The target is a DUF4398 domain-containing protein from Marinobacter, and the sequence given may be one domain of it.

Target sequence: MFSRVLPILVTGAFLTGCATNPGPKPDDQLASAQSALQSAANAGGEDTEPSMVAAAREKVATAESLITEERYGEARRLLEQAEVDARLAEARAETQKVRDELGDVRASIDSLRRNLENQN

Starting minibinder sequence: SLLSRLRSLLASVRRAARRGSISALIEKLKQLIKVRRQVEQQPDDDDAEESIDEIDEITNELIDILEDLIEAAEREAEERRRRAARR

Modelled complex:
Amino acid sequence: MFSRVLPILVTGAFLTGCATNPGPKPDDQLASAQSALQSAANAGGEDTEPSMVAAAREKVATAESLITEERYGEARRLLEQAEVDARLAEARAETQKVRDELGDVRASIDSLRRNLENQN
Amino acid sequence: SLLSRLRSLLASVRRAARRGSISALIEKLKQLIKVRRQVEQQPDDDDAEESIDEIDEITNELIDILEDLIEAAEREAEERRRRAARR
Repeated sequence: MFSRVLPILVTGAFLTGCATNPGPKPDDQLASAQSALQSAANAGGEDTEPSMVAAAREKVATAESLITEERYGEARRLLEQAEVDARLAEARAETQKVRDELGDVRASIDSLRRNLENQN
Repeated sequence: SLLSRLRSLLASVRRAARRGSISALIEKLKQLIKVRRQVEQQPDDDDAEESIDEIDEITNELIDILEDLIEAAEREAEERRRRAARR
């Protein structure tokens, strides 16, 4: 009876071998997150949404560390979160820039109309 | 003529608005302001004041369209973030 239980304990070592297969490396998700961060920076996201950009960068850095440990599933999840954080920061930075430009346009129109009225 | 260029510009603004391109609409806003300044330099033209009123009406309409487009873009980005958090 005890000698047959011993093969079951050796079988437990096979499960350890299966648990070491990390799956596919998340190269596409890393590239997408890095591209999104660059777009957010170009849009002025570090000024408009500094905490969100910093959090996205931290998620990318953590994901890169997980990739060196072959923990690809965890890395992919963080990279997907980092990408959408960066895209939201980009959208808010772009919309703030547009709102500032629209404010300048409205001020220009108001100033030009006031000058016409005063010249009458 | 200046009024001919204004009519052409206003047509292109309406086409850009139908396409929904934020960057194209911003460029058209800048062109509208430039033409508005040129029209103001012609004070003895009765059509000049009517043209300025038309420019201002189109500019305000375009600003409203842009505000709607940027709000929609922010909503879409927030929705994508919310969906990613549920994974």

Nothing here has been measured in a laboratory: structures and outcomes alike are computed predictions.

## Step 1: Position 26

It is through Ile26Leu that the binder is first modified, and its predicted affinity for the target rises. Ile26, in the binder's second helix, rests against target Val98. Leucine keeps that contact and also reaches target Glu101. The two side chains are equal in size, but leucine branches farther from the backbone, which may let it cover more of the target helix. The variant becomes the parent sequence, on which the next replacement is made.

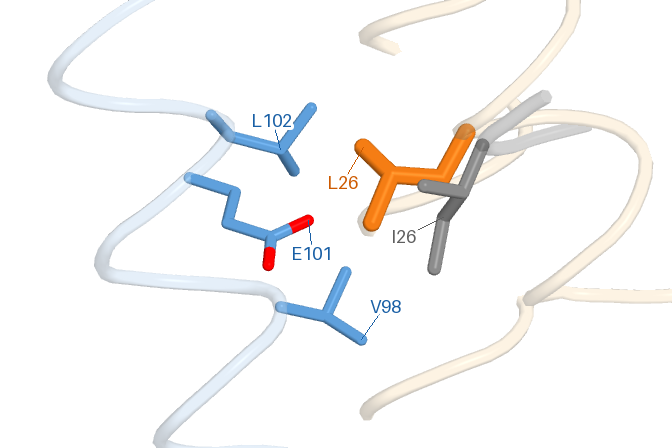
Ile26Leu beside target Val98, Glu101 and Leu102, with the old side chain in gray, the new one in orange and target residues in blue. Here and below, any dashes link polar atoms that lie close in one sampled model; some don't hold up in repeat predictions, and the text doesn't count them.

## Step 2: Position 80

The predicted affinity conferred by Arg80Lys is about equal to that of the parent sequence. Late in the binder's third helix, arginine and lysine both just graze target Val84. Exchanging one long, positive side chain for another apparently matters little at so light a contact, and the parent sequence stays.

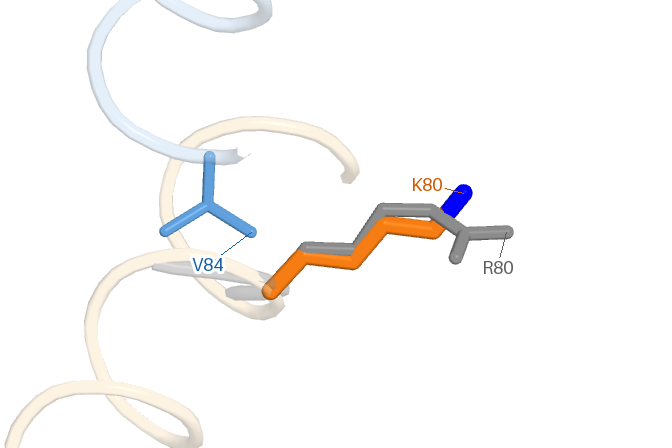
Arg80Lys beside target Val84.

## Step 3: Position 87

Carrying Arg87His, the binder is predicted to bind much like the parent sequence. Arg87, the binder's last residue, lies in a loop and brushes target Arg77 and Glu80. The shorter histidine brushes only Arg77. These faint terminal contacts seem to contribute little, and arginine is kept.

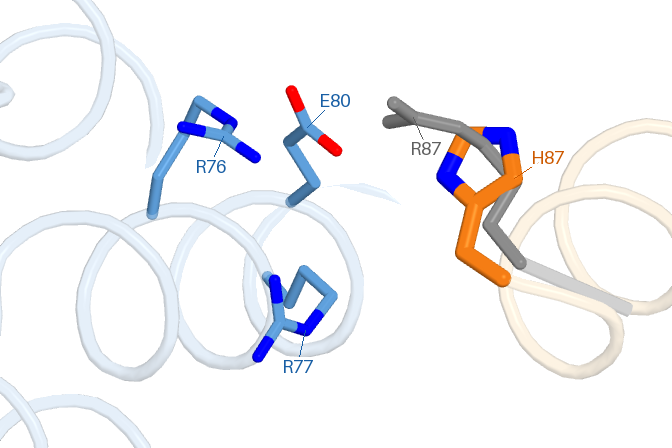
Arg87His near target Arg76, Arg77 and Glu80.

## Step 4: Positions 66 and 79

Against the target, the Leu66Val/Glu79Arg variant is predicted to perform better than the parent sequence. Both positions belong to the binder's third helix. Leu66 lies against target Leu102, whereas the smaller valine meets target Thr95 and Val98 in a shifted pose. Binder Leu29 moves from target Val105 to Val98, Glu101 and Leu102. Binder Ile33 loses its contact with target Val105, and binder Arg36 its contact with target Leu112.

Position 79 has no lasting contact with the target as either glutamate or arginine, although the replacement makes the binder more positive. A smaller side chain at 66 may allow the helices to settle into a better fit, but neither replacement is tested alone, so the credit cannot be divided. Both are carried forward.

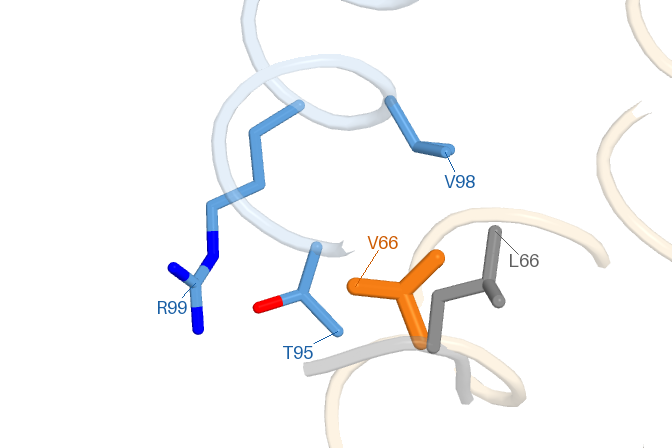
Leu66Val near target Thr95, Val98 and Arg99, with the old binder laid onto the new pose.

## Step 5: Position 29

Carrying Leu29Arg, the binder forms a predicted interaction that is far weaker than that of the parent sequence. Leu29, in the binder's second helix, sits against target Val98, Glu101 and Leu102. With arginine, the binder cannot be placed reliably on the target, so there are no new contacts to compare. A long, charged side chain probably fits poorly against the valine and leucine, even with a glutamate nearby as a possible partner. The replacement is dropped.

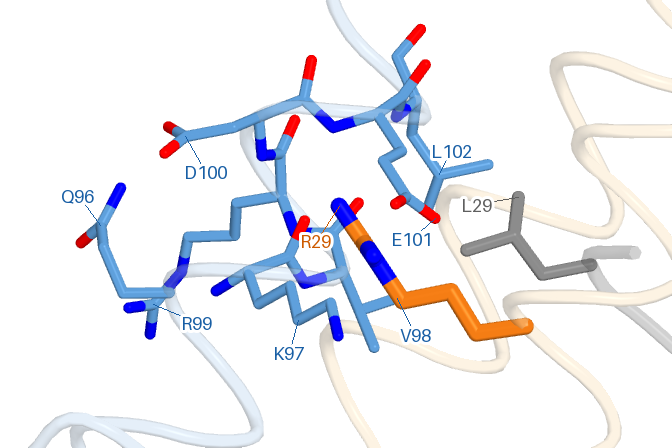
Leu29Arg near target Val98, Glu101 and Leu102, with the variant laid onto the earlier design's pose.

## Step 6: Position 70

Carrying Ile70Tyr, the binder is expected to attach to the target less firmly. Ile70, in the binder's third helix, nestles against target Ala91, Arg92 and Thr95. Tyrosine retains only Arg92, with which it also forms a hydrogen bond. Elsewhere, nonpolar contact is lost between binder Glu74 and target Leu88, and between binder Asp56 and target Arg113. The ring may be too bulky for this site, and the new hydrogen bond apparently does not repay the lost fit. Isoleucine stays.

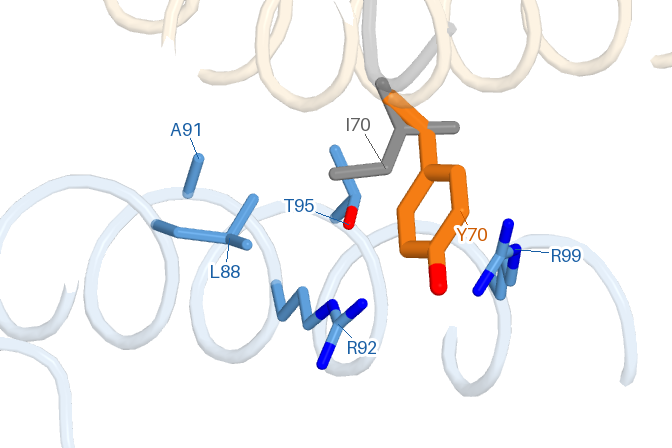
Ile70Tyr among target Leu88, Ala91, Arg92, Thr95 and Arg99.

## Step 7: Position 60

With Asn60Arg, the binder's predicted affinity holds roughly steady. Asn60, in the binder's third helix, forms a hydrogen bond with target Arg106. Arginine, which shares that residue's positive charge, finds no stable partner, and binder Asp56 again loses its nonpolar contact with target Arg113. The hydrogen bond seems dispensable, perhaps because water can take its place. The parent sequence is unchanged.

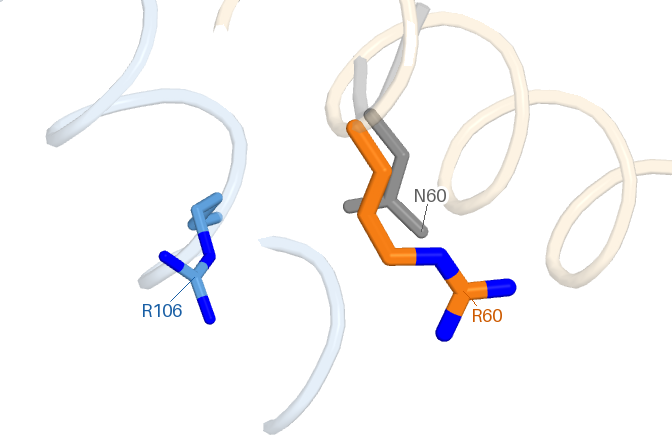
Asn60Arg beside target Arg106.

## Step 8: Positions 55 and 56

The predicted affinity conferred by Ile55Ala/Asp56Glu trails that of the parent sequence by a wide margin. In the binder's third helix, Ile55 presses against target Ile109, which alanine scarcely reaches. Asp56 lies along target Arg113 and forms a salt bridge with it. The longer glutamate keeps the bridge but loses the close fit and approaches the like charge of target Asp110.

Farther along the helix, binder Thr59 parts from target Leu102 and binder Glu74 from target Leu88, while the salt bridge from binder Glu67 to target Arg99 breaks. Lost hydrophobic contact, charge repulsion or both could be responsible. Neither replacement is kept.

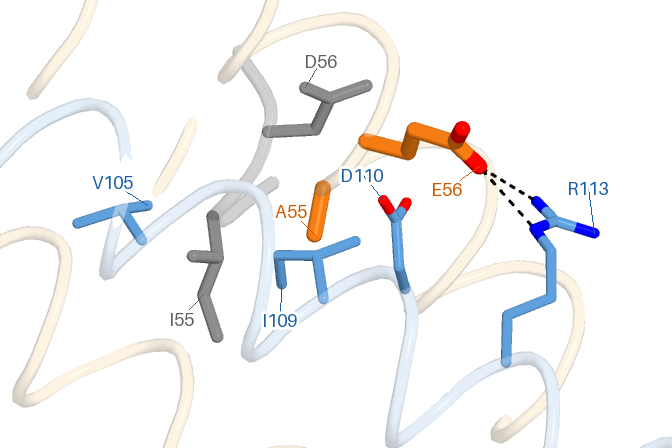
Ile55Ala/Asp56Glu near target Val105, Ile109, Asp110 and Arg113.

## Step 9: Position 29

Carrying Leu29Pro, the binder is predicted to bind better than the parent sequence. Proline meets the same target residues as leucine, namely Val98, Glu101 and Leu102, but contacts change around it. Binder Ile22 gains target Ala91, binder Leu26 moves from target Val98 to Glu94, and binder Lys30 forms a salt bridge with target Glu101. Binder Asp56 loses its nonpolar contact with target Arg113.

Proline usually disfavors a helix because it lacks a backbone amide hydrogen and restricts backbone rotation. Here its compact ring, or a small bend, may bring the early part of the binder's second helix closer to the target. Taken with the leucine and arginine results, this suggests that the site prefers a modestly sized nonpolar residue. Pro29 enters the parent sequence.

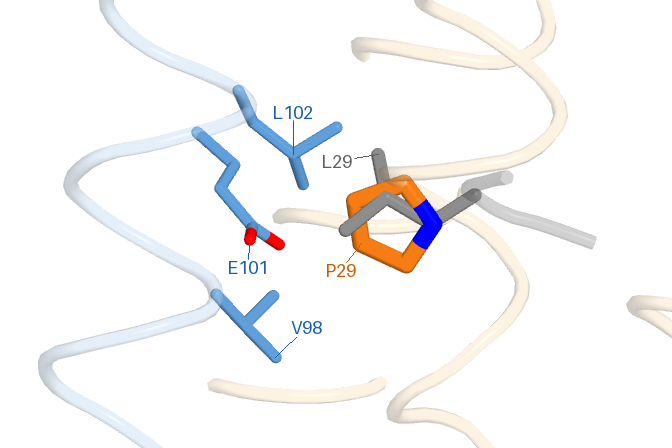
Leu29Pro against target Val98, Glu101 and Leu102.

## Step 10: Position 80

Against the target, the Arg80Lys variant of this newer parent sequence is predicted to perform on par with it. Binder Arg80 now rests more fully on target Val84, and lysine does the same. The hydrocarbon stem of either side chain can presumably supply this contact. Arginine remains.

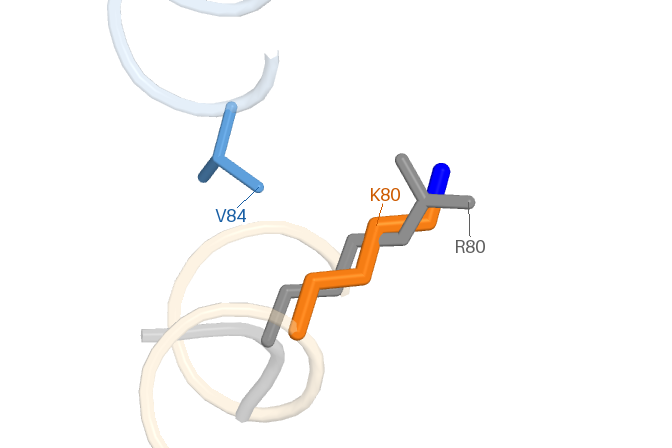
Arg80Lys against target Val84.

## Step 11: Positions 48 and 52

Carrying Ala48Met/Ile52Tyr, the binder forms a predicted interaction that falls far short of that of the parent sequence. Near the start of the binder's third helix, Ala48 touches target Leu116, and Ile52 fits against target Leu112, Arg113 and Leu116. The variant yields no trustworthy arrangement of the complex. Both replacements add bulk, so crowding is a plausible cause, though it cannot be assigned to either one. Both are discarded.

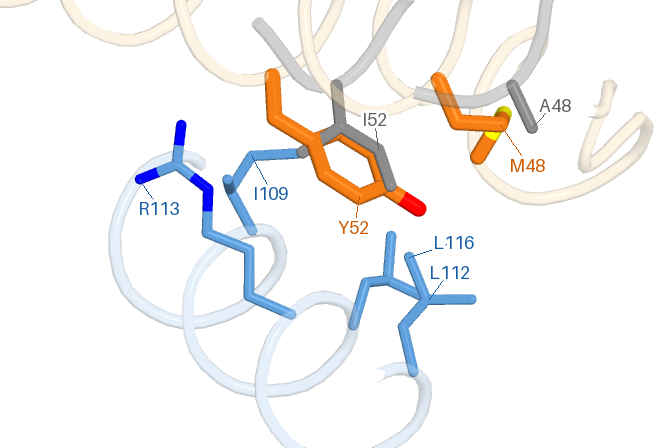
Ala48Met/Ile52Tyr near target Ile109, Leu112, Arg113 and Leu116.

## Step 12: Positions 43 and 74

Carrying Pro43Gln/Glu74Asp, the binder is expected to attach with about equal firmness. Pro43, in the loop between the binder's second and third helices, touches target Gln119, while glutamine has no persistent contact. In the third helix, Asp74 preserves the salt bridge that Glu74 makes with target Arg92, but the shorter side chain no longer reaches target Leu88.

Binder Val39 gains target Leu112, binder Ile33 loses target Glu101, and binder Ala48 and Ile52 lose target Leu116. The contacts do not make clear why these losses cost so little. The parent sequence stands.

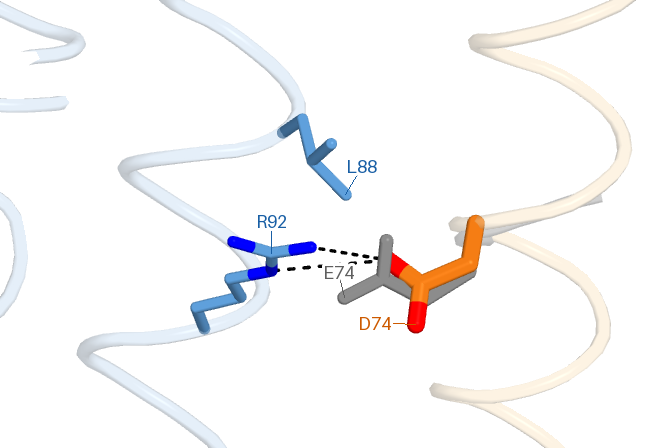
Glu74Asp beside target Leu88 and Arg92.

## Step 13: Positions 43 and 60

When the binder is modified through Pro43Phe/Asn60Glu, its predicted affinity stays about level. In the binder's loop, phenylalanine extends proline's contact with target Gln119 to Asn115 and Leu116. At binder position 60, glutamate turns the hydrogen bond with target Arg106 into a salt bridge. Binder Ile33 loses target Glu101.

Both replacements look chemically suitable, yet the pair brings no clear gain and is not retained. With the earlier variants at 43 and 60, this suggests that both positions are tolerant.

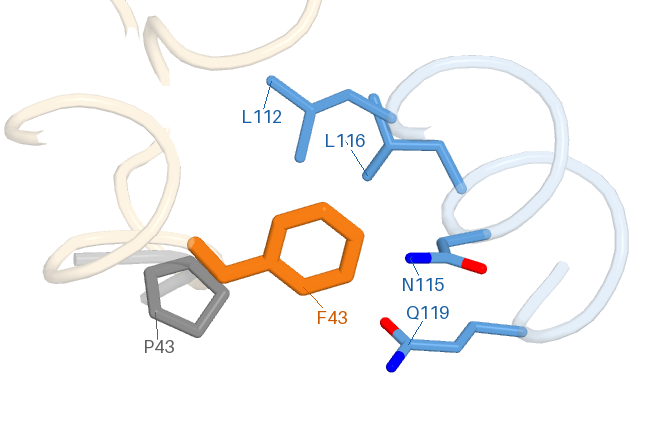
Pro43Phe near target Leu112, Asn115, Leu116 and Gln119.

## Step 14: Position 84

The predicted affinity conferred by Ala84Gln roughly matches that of the parent sequence. At the end of the binder's third helix, alanine only skims target Arg77, Glu80 and Gln81. Glutamine lies against the latter two and forms a hydrogen bond with the backbone of target Glu80. Such polar contacts at the edge of an interface may do little more than replace those with water. Alanine is kept.

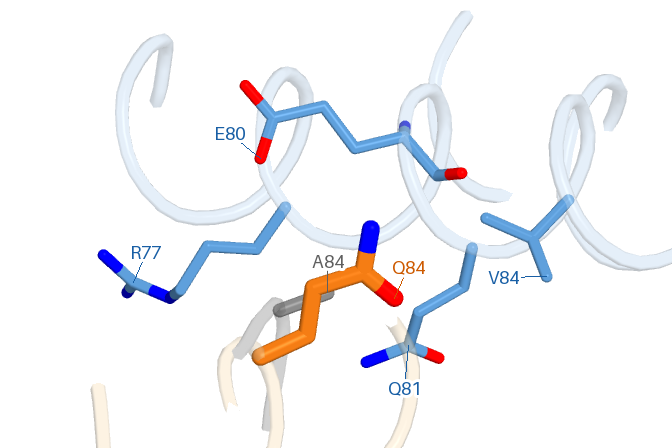
Ala84Gln near target Arg77, Glu80, Gln81 and Val84.

## Step 15: Position 40

Carrying Glu40Lys, the binder is predicted to bind about as well as the parent sequence. Late in the binder's second helix, both glutamate and lysine lean on target Leu112. Binder Ile33 loses target Glu101, and binder Ala48 loses target Leu116. The contact at 40 probably uses the side chain's methylene groups, which would explain why reversing the charge has little effect. Glutamate stays.

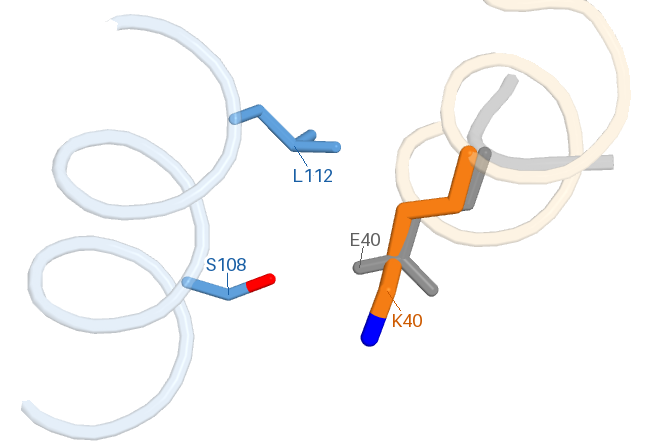
Glu40Lys near target Ser108 and Leu112.

## Step 16: Position 30

Against the target, the Lys30Arg variant is predicted to perform much as the parent sequence does. Lys30, in the binder's second helix, lies along target Glu101 and forms a salt bridge with it. Arginine gives up both interactions and comes near the like charge of target Lys97. The contacts would suggest a penalty, and its absence implies that this bridge alone is unlikely to explain the gain from Leu29Pro. Lysine is retained.

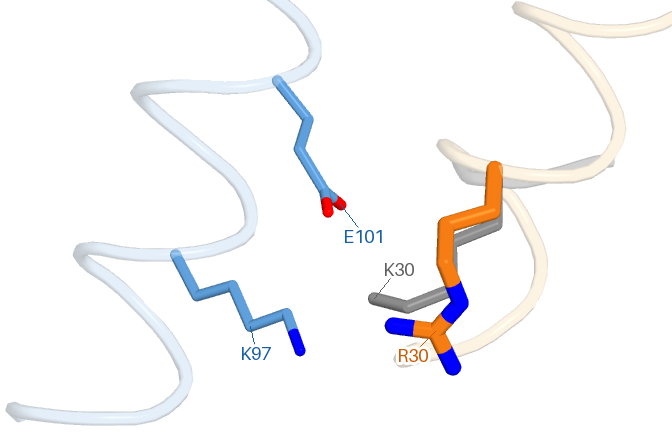
Lys30Arg near target Lys97 and Glu101.

## What the predictions favor

The best design overall carries Ile26Leu/Leu29Pro/Leu66Val/Glu79Arg. It is predicted to bind far better than the starting design, and its interface is modelled with confidence.

Final sequence: SLLSRLRSLLASVRRAARRGSISALLEKPKQLIKVRRQVEQQPDDDDAEESIDEIDEITNELIDIVEDLIEAAEREAERRRRRAARR

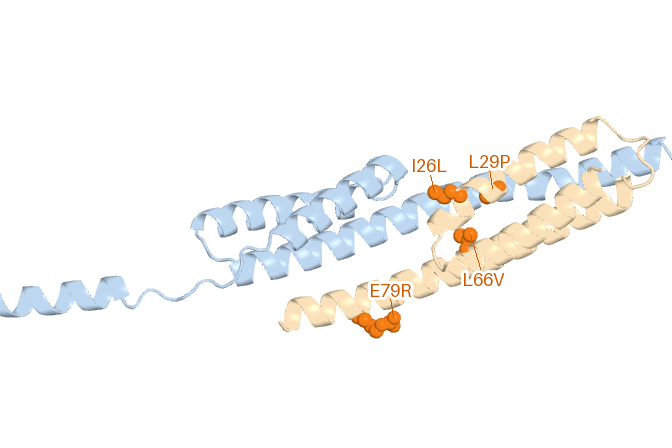
The whole final complex, with the target in pale blue, the binder in pale orange and side chains that differ from the start as orange spheres.

The predictions favor compact nonpolar side chains along the target's helical face, from Ala91 and Thr95 through Val98, Leu102 and Ile109 to Leu112 and Leu116. On the binder, leucine is preferred to isoleucine at 26, proline to leucine at 29, and isoleucine to tyrosine at 70. Val66 fits against target Thr95 and Val98, although its benefit is seen only together with Arg79. Binder Ala48, Ile52, Ile55 and Asp56 are best preserved, on the evidence of paired replacements.

Acidic binder residues complement the target's arginines: Asp53 and Asp56 meet Arg113, Glu67 meets Arg99, and Glu74 meets Arg92. Their individual contributions are not isolated, and added polar contacts elsewhere bring no clear predicted gain. Binder positions 30, 40, 43, 60, 80, 84 and 87 tolerate the replacements tried.

The predictions argue against arginine at binder position 29, tyrosine at 70, added bulk at 48 and 52 together, and shortening 55 while lengthening 56. Above all, they favor a close fit of small and medium nonpolar side chains against the target helix.